How does a small protein hold on to a surface crowded with positive charge? The target here, the ribonuclease P protein component from an Armatimonadota bacterium, presents arginines and lysines around a patch of aromatic and small residues. A binder must accommodate those charges while covering the nonpolar surface between them. Every structure and binding outcome below is computed, and none has been measured.

The target's sequence is MLPAQLRLKRRSEFGRVYSKGRSYATDLIVVYVLPGRADGTTKIGFSVGKKLGGAVARNRVRRVLQEAAAPFAAKMKAGYSIVVAARAKAGQASFAAISAALGEAFSKLGVLNAGNS

The starting design, a 72-residue minibinder, is QLYSIEELAERARELARRLEAEGMENADIVQEIKEDLGFDVLQPTREASLYSPDTLENIMLLAFGPEDAEDQ

Predicted structure:
């Protein structure tokens, strides 16, 4: 699970990432990234809209997204605001499918460090 | 456009207050507000909004930018 200090929380930050960030969509998720955080850190937020169901269903999907994203945090470039938004299919997707979708999106958006590769 | 940026920002604040009362987290609140303004965050390559991305950013900044301190 991602530590709380790595989570994007403020409304204005989400709004800016959606408006100005680059995005990549799969059938399960859409990922937005925006560089240039003033504090030099990378933060990740997770959005699960009302279309995925009631509060219990949405919280389950959010936890799966958070757990799937956590291994990538150590590999991320600094200074990004990142938002992962769940699409409807994410509610029925396996953990492995969500992990693969995140890896694809983060790689395509260029936010992973190229250390070993 | 029929509404000023200030009117749209107040509409966004009113929606946020209602969604807060329902217990929604900030990420989800912003998604709902963007959809209310016609921007579907789940379909970023399909723009049906009446407002440009710059206008949408200005609405959100006016609504929540300096006032985010209320969420401390």
């Amino acid at each position: 699970m991602l530590p709380a200090q790595l989570r994007l929380k403020r409304r204005s930050e989400f709004g800016r990432v959606y408006s100005k960030g680059r995005s990549y969509a799969t059938d399960l998720i859409v990922v937005y990234v925006l560089p240039g955080r003033a504090d030099g850190t990378t933060k990740i937020g997770f959005s699960v809209g009302k279309k995925l169901g009631g509060a219990v269903a949405r919280n389950r999907v959010r936890r799966v997204l958070q757990e799937a994203a956590a291994p990538f945090a150590a590999k991320m470039k600094a200074g990004y605001s990142i938002v992962v938004a769940a699409r409807a299919k994410a509610g029925q997707a396996s953990f492995a499918a969500i992990s693969a979708a995140l890896g694809e999106a983060f790689s395509k958006l260029g936010v992973l460090n190229a250390g070993n590769s | 456009q029929l509404y000023s940026i200030e009117e749209l920002a107040e509409r966004a604040r009113e929606l946020a207050r209602r969604l807060e009362a329902e217990g929604m987290e900030n990420a989800d609140i912003v998604q709902e507000i963007k959809e209310d303004l016609g921007f579907d965050v789940l379909q970023p390559t399909r723009e049906a909004s009446l407002y440009s991305p710059d206008t949408l950013e200005n609405i959100m900044l006016l609504a929540f930018g300096p006032e985010d301190a209320e969420d401390q």

Each variant is built on the best design so far, the incumbent, and compared with it. Substituted residues always belong to the binder, and the residues they contact belong to the target.

In the binder's second helix, Asn26 hydrogen-bonds to the target's Arg11 and the Lys9 backbone, while Lys34 lies against Gly15 and Tyr18 and hydrogen-bonds to Ser19. Is Asn26Glu/Lys34His predicted to be an improvement or a regression? An improvement, and it becomes the incumbent. Glu26 forms a salt bridge with Arg11, and His34 touches only Tyr18. Both substitutions make the binder less positive, which may suit this basic surface, but neither can be credited alone.

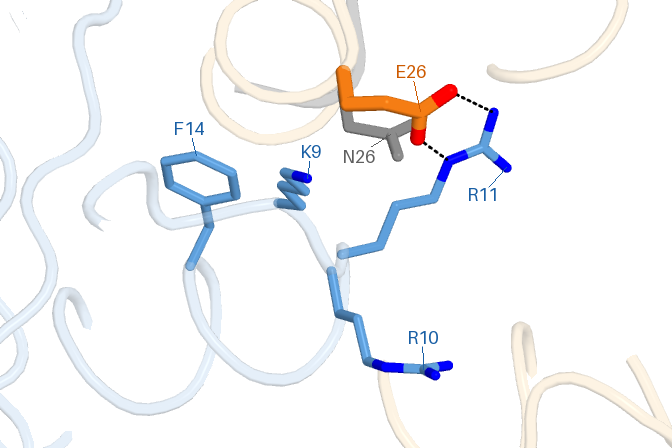
Asn26Glu beside the target's Lys9 and Arg11, with the old side chain gray, the new one orange and target residues blue. Each close-up shows one of several predicted models, with close polar atoms joined by dashes; a bond that most other predictions lack is treated as absent in the text.

Gln31, in the same helix, hydrogen-bonds to the target's Ser47, and Met60, in the third helix, rests against Arg11. Does Gln31Asn/Met60Phe compromise predicted binding? Yes, severely. The model finds no reliable placement for the binder. The shorter amide may fall short of Ser47, or the rigid ring may fit poorly where methionine could bend.

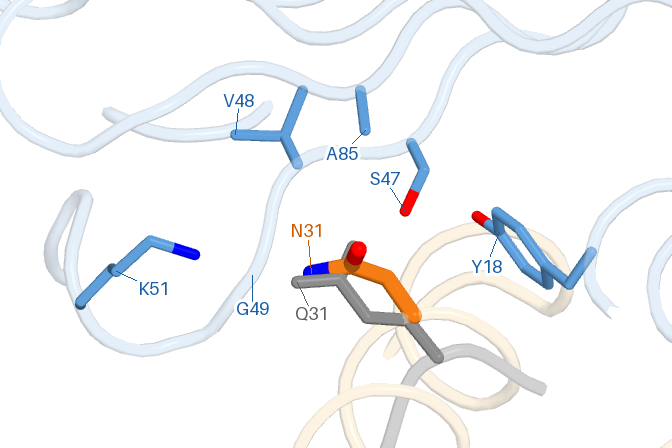
Gln31Asn near the target's Tyr18 and Ser47.

Two loop residues come next: Pro44 sits against the target's Ser23, Val30 and Tyr32, and Glu67 lies along Arg10 and the like-charged Glu13. How does predicted affinity change with Pro44Ala/Glu67Leu? It falls sharply, leaving no dependable docked structure. Proline may both stiffen its loop and cover the target's strands, although the loss of the acid could also be responsible.

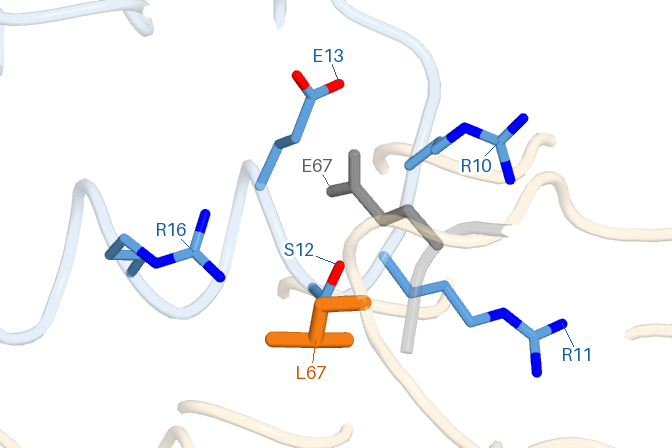
Glu67Leu, overlaid on the incumbent's pose, near the target's Arg10 and Glu13.

The binder's own Val30, in the second helix, nestles among the target's Arg11, Phe14 and Tyr18, whereas loop residue Ala69 has no lasting contact. Is Val30Ile/Ala69Asp better or worse in the prediction? Much worse. Ile30 keeps the same neighbors, Asp69 stays clear of the target, and the binder's Leu42 loses touch with Arg87. These contacts do little to explain so large a drop.

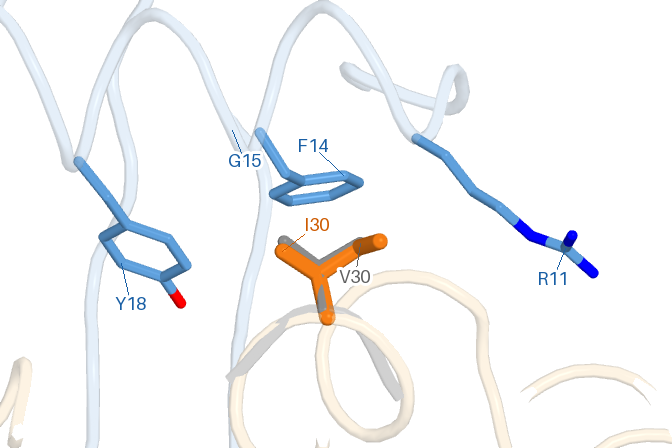
Val30Ile among the target's Arg11, Phe14 and Tyr18.

Does Val30Leu, alone in that same niche, weaken modelled binding? No, it matches the incumbent, which stays. Leu30 touches Arg11 and Phe14 but not Tyr18, and the binder's Phe39 picks up Tyr32. An extra carbon is therefore tolerable, so the previous loss may reflect isoleucine's branching next to the backbone, or its partner Ala69Asp.

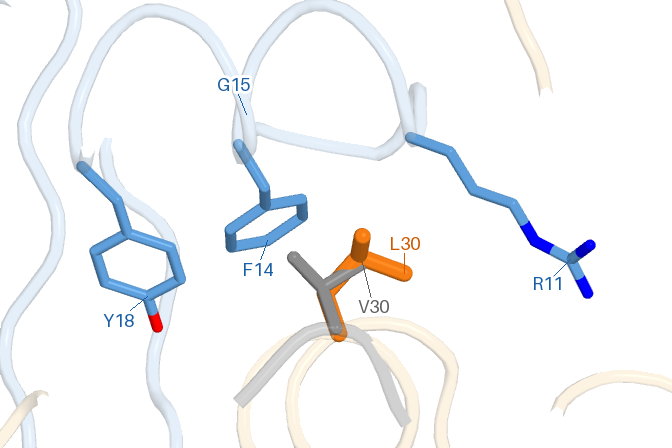
Val30Leu among the target's Arg11, Phe14 and Tyr18.

His34 contacts just the target's Tyr18. What does His34Phe do to predicted affinity? It raises it, and the variant is carried forward. Phe34 spreads across Gly15, Tyr18 and Ser19, and the binder's Met60 now reaches Gly15 too. Glycine has no side chain and so leaves an open stretch of helix, which a broad nonpolar ring probably covers well.

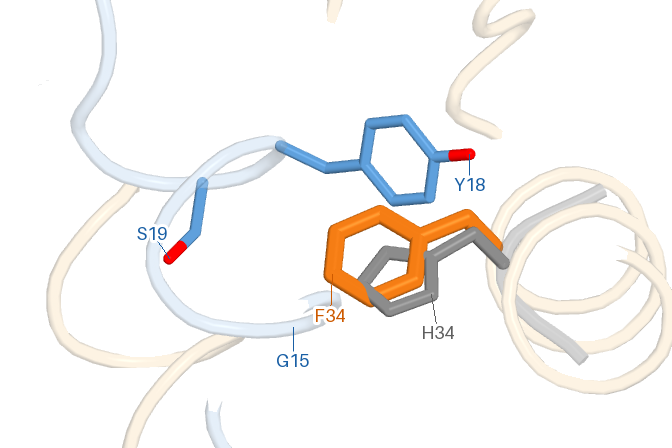
His34Phe beside the target's Gly15, Tyr18 and Ser19.

In the third helix, Glu57 forms salt bridges with the target's Arg16 and Lys20 and leans on the lysine. Is Glu57Asp a computed gain or a loss? A gain, giving a new incumbent. Asp57 keeps the salt bridges and now nestles against Arg16 as well. The shorter side chain plausibly delivers the same charge with less flexibility to surrender on binding.

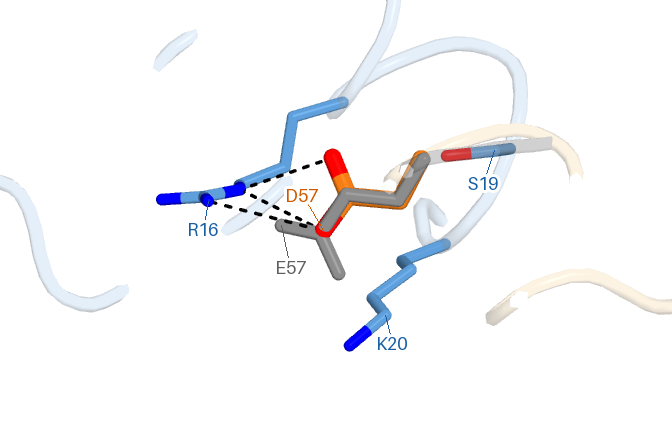
Glu57Asp near the target's Arg16 and Lys20.

Met24, in the loop before the second helix, touches the target's Lys50, while Asp57 holds Arg16 and Lys20. Does Met24Ala/Asp57Pro harm predicted binding? Yes, greatly. Ala24 no longer reaches the target, and Pro57 touches only Ser19. Proline gives up the salt bridges and, lacking a backbone amide hydrogen, may distort the helix, though the lost methionine could contribute.

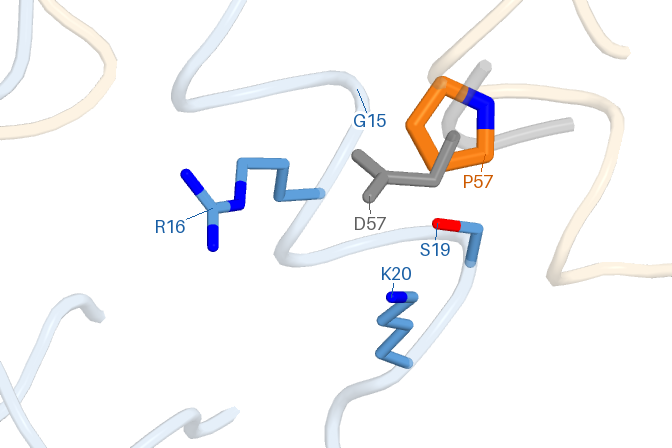
Asp57Pro near the target's Arg16, Ser19 and Lys20.

Loop residue Glu25 lies against the target's Arg62. Ala27, early in the second helix, tucks against Phe14 and Ser47 and hydrogen-bonds to the serine through its backbone. Where does Glu25Gly/Ala27Glu take predicted affinity? Steeply down. The binder docks differently, with Gly25 bonding backbone to backbone with Lys9, and Glu27 engaging Ser47, Val48 and Arg62. The new polar contacts apparently cannot replace the original fit, which may require a small residue at 27.

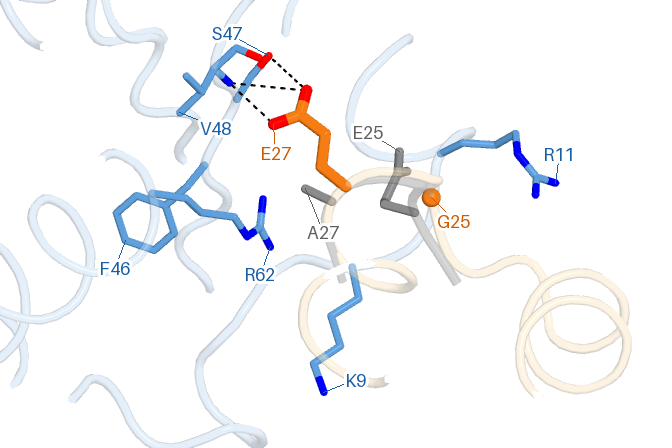
Glu25Gly/Ala27Glu, with the old binder overlaid on the new pose, near the target's Lys9, Ser47, Val48 and Arg62.

The binder's Arg18, in the first helix, has no persistent contact with the target. Is Arg18Met a predicted improvement or a regression? Neither; it performs on par and is not kept. Met18 also stays out of contact, suggesting that removing positive charge achieves little away from the interface.

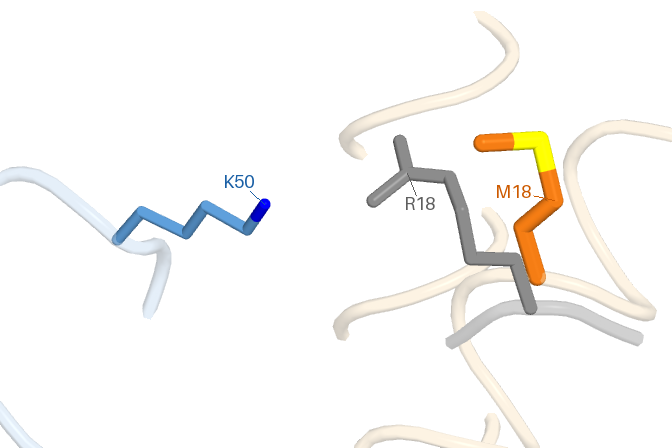
Arg18Met, shown with the target's Lys50.

In the loop after the third helix, Gly65 grazes the target's Ser12 and Pro66 has no regular partner. Does Gly65His/Pro66Tyr compromise modelled binding? No, it comes out level, and the incumbent stands. Neither ring settles on the target, so these positions probably face mostly solvent.

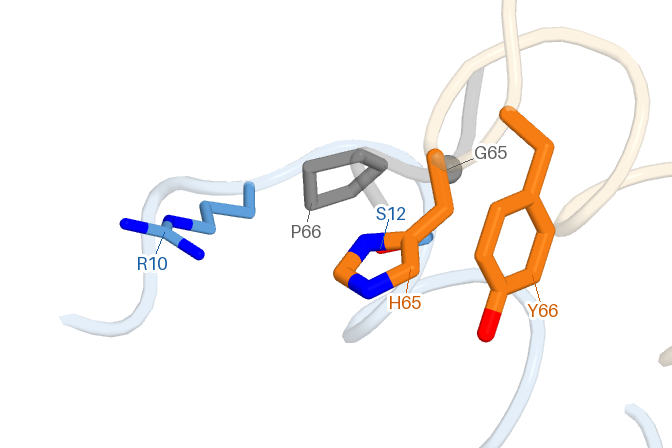
Gly65His/Pro66Tyr, shown with the target's Arg10 and Ser12.

Glu26 pairs with the target's Arg11, while nearby Asp28 pairs with Arg62 and hydrogen-bonds to the Val48 backbone. How does predicted affinity respond to Glu26Asn/Asp28Ala? It rises, and this variant takes over. The restored Asn26 hydrogen-bonds to Arg11 and the Lys9 backbone and also touches Phe14, while Ala28 merely brushes Ser47, Val48 and Gly49. Elsewhere, the binder's Arg46 gains a hydrogen bond to the Ser19 backbone. Stripping water from the acids may have cost more than their salt bridges repaid, though the substitutions cannot be judged separately.

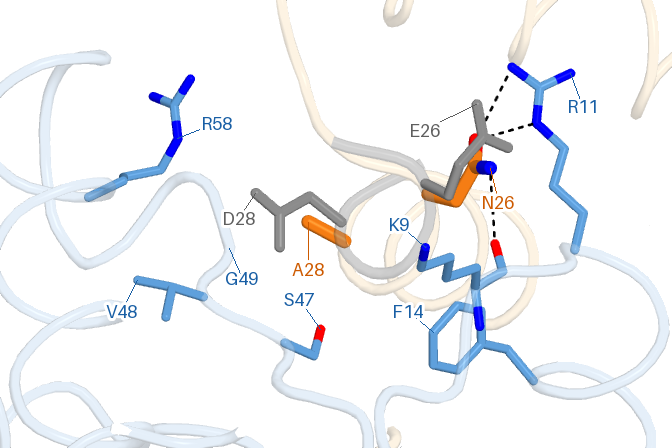
Glu26Asn/Asp28Ala near the target's Lys9, Arg11, Phe14, Ser47 and Val48.

Phe34 covers the target's Gly15, Tyr18 and Ser19, and Glu67 sits close to the like-charged Glu13. Does Phe34Asn/Glu67Tyr come out ahead or behind in the prediction? Far behind, with no trustworthy binding mode. Any relief of charge repulsion is evidently insufficient. A small polar amide probably cannot replace the ring at 34, but the tyrosine may share the blame.

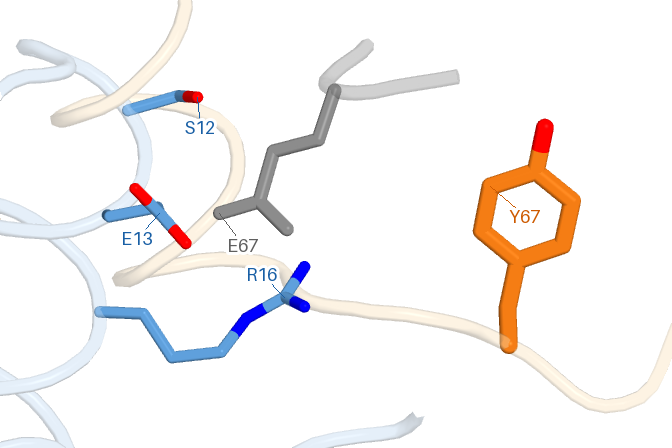
Glu67Tyr, overlaid on the incumbent's pose, near the target's Ser12, Glu13 and Arg16.

Phe64, in the third helix, rests against the target's Arg11. Is predicted binding compromised by Phe64Ile? Yes, plainly. Ile64 still touches Arg11, but neighboring contacts shift, and the binder's Met60 leaves Gly15. An aromatic face can attract arginine's positive charge in a way that an aliphatic side chain cannot, which may explain the difference.

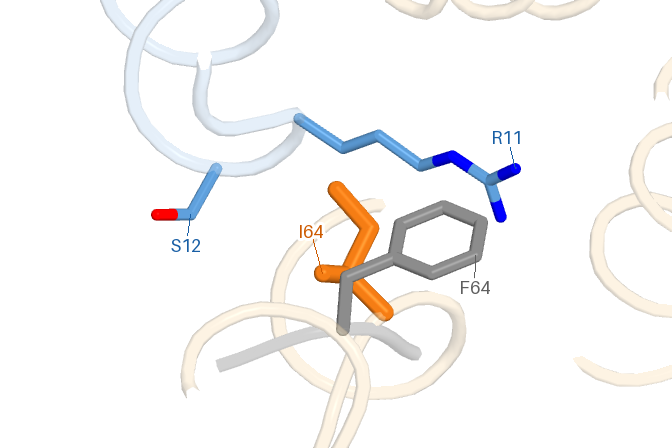
Phe64Ile beside the target's Arg11 and Ser12.

What happens to predicted affinity with Phe34Thr alone, at the position spanning the target's Gly15, Tyr18 and Ser19? It drops heavily, and the model cannot settle on a complex. This time the loss belongs to position 34. Lysine, histidine and phenylalanine all reach Tyr18, so threonine may simply be too short, besides being poorly suited to a helix.

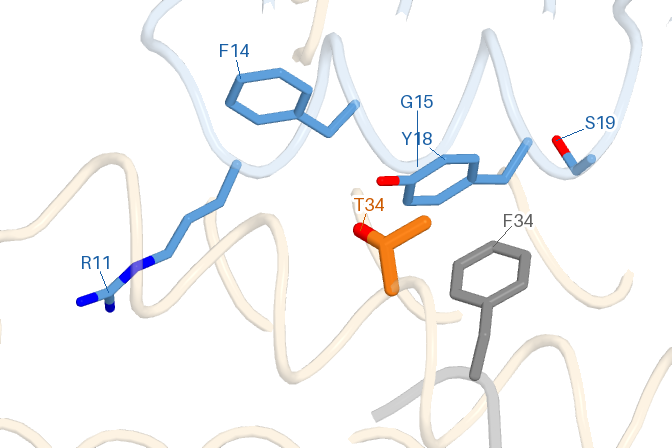
Phe34Thr, overlaid on the incumbent's pose, near the target's Gly15, Tyr18 and Ser19.

Glu25 touches the target's Arg62, and Leu42, in the loop between the second and third helices, lies against Ala85 and Arg87. Is Glu25Ile/Leu42His a step forward or back for modelled binding? A long step back, with no convincing docked arrangement. The pair removes an acid beside an arginine and puts a polar ring on a partly nonpolar patch, and either could be costly.

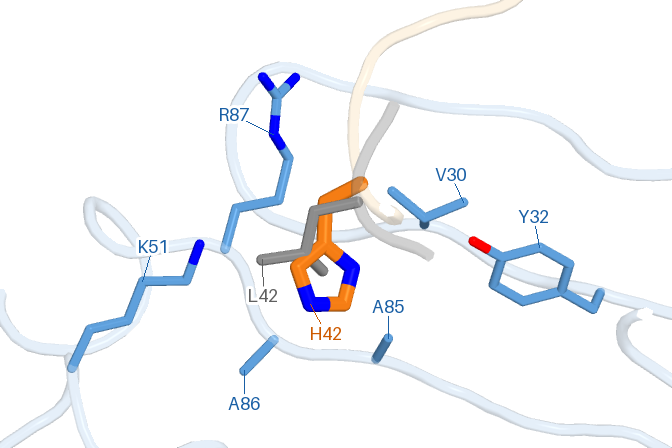
Leu42His near the target's Ala85 and Arg87.

Ala27 fits against the target's Phe14 and Ser47, with backbone hydrogen bonds to Tyr18 and Ser47, while Glu67 remains beside Glu13. Does Ala27Met/Glu67Tyr undermine predicted binding? Yes, badly. Met27 reaches Phe14, Gly45, Phe46, Ser47 and Val83 but loses those backbone bonds. Tyr67 touches Glu13 and Arg16 and bonds to Ser12 through its backbone. Bulk at 27 may pry the helix from its seat, although Glu67Tyr is never tested alone.

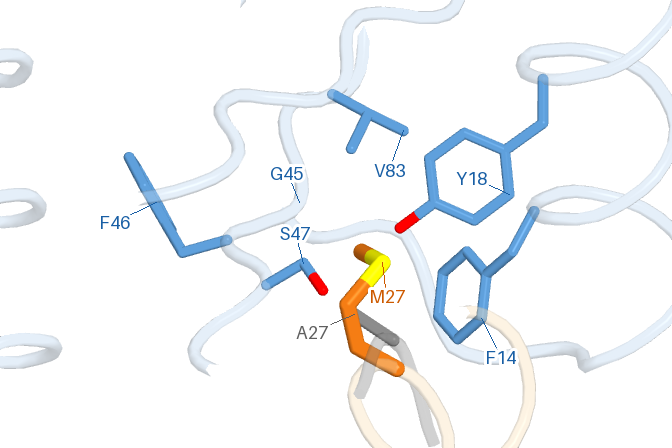
Ala27Met near the target's Phe14, Phe46, Ser47 and Val83.

Glu25 lies alongside the target's Arg62, and Asp54, in the third helix, forms a salt bridge with Lys20. How does Glu25Asp/Asp54Asn affect predicted affinity? It holds steady, so the incumbent remains. Asp25 makes a salt bridge with Arg62, and Asn54 keeps Lys20 through a hydrogen bond. The changes may offset each other, or each may matter little.

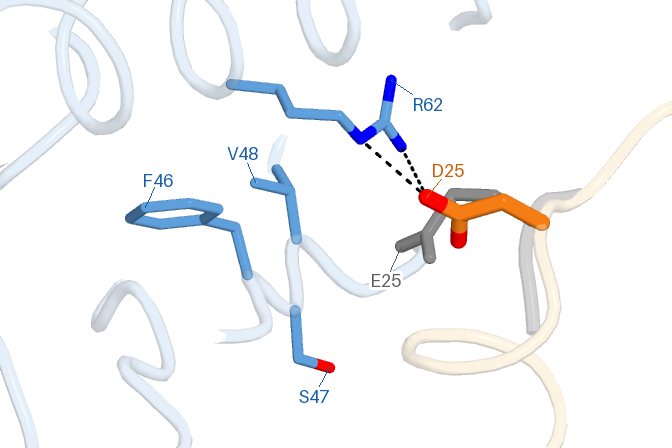
Glu25Asp near the target's Arg62.

The best design overall is thus the one produced by Glu26Asn/Asp28Ala, and it is predicted to bind far better than the start. With position 26 back to asparagine, its net substitutions are Asp28Ala/Lys34Phe/Glu57Asp.

Its sequence is QLYSIEELAERARELARRLEAEGMENAAIVQEIFEDLGFDVLQPTREASLYSPDTLDNIMLLAFGPEDAEDQ

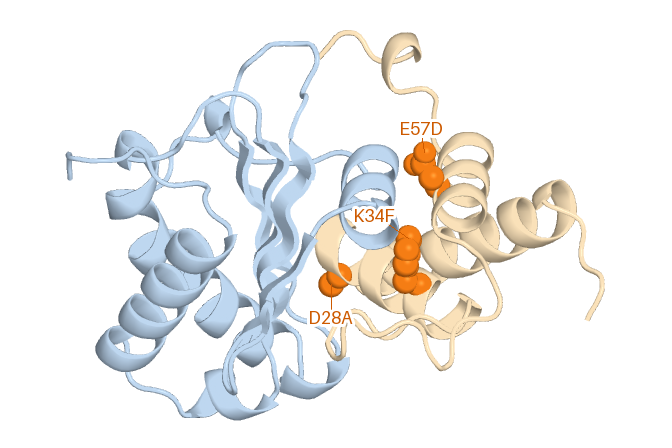
The final complex, with the target pale blue, the binder pale orange and side chains that differ from the start as orange spheres.

What, then, does this target want? The predictions most clearly favor a large aromatic residue at binder position 34, over the target's Gly15, Tyr18 and Ser19, phenylalanine at 64 against Arg11, and aspartate at 57 by Arg16 and Lys20. Valine or leucine serves at 30, beside Phe14. Evidence from paired substitutions also favors asparagine at 26 together with alanine at 28, a small residue at 27, an acid at 25, and keeping the binder's Gln31, Leu42, Pro44 and Met60.

The predictions argue against short polar residues at 34 and, less certainly, against bulk at 27, proline at 57 or replacing Glu67. The changes tried at 18, 65 and 66 offer no gain. Even on this basic surface, the modelled preference is for close fit and well-placed charge over simply adding salt bridges.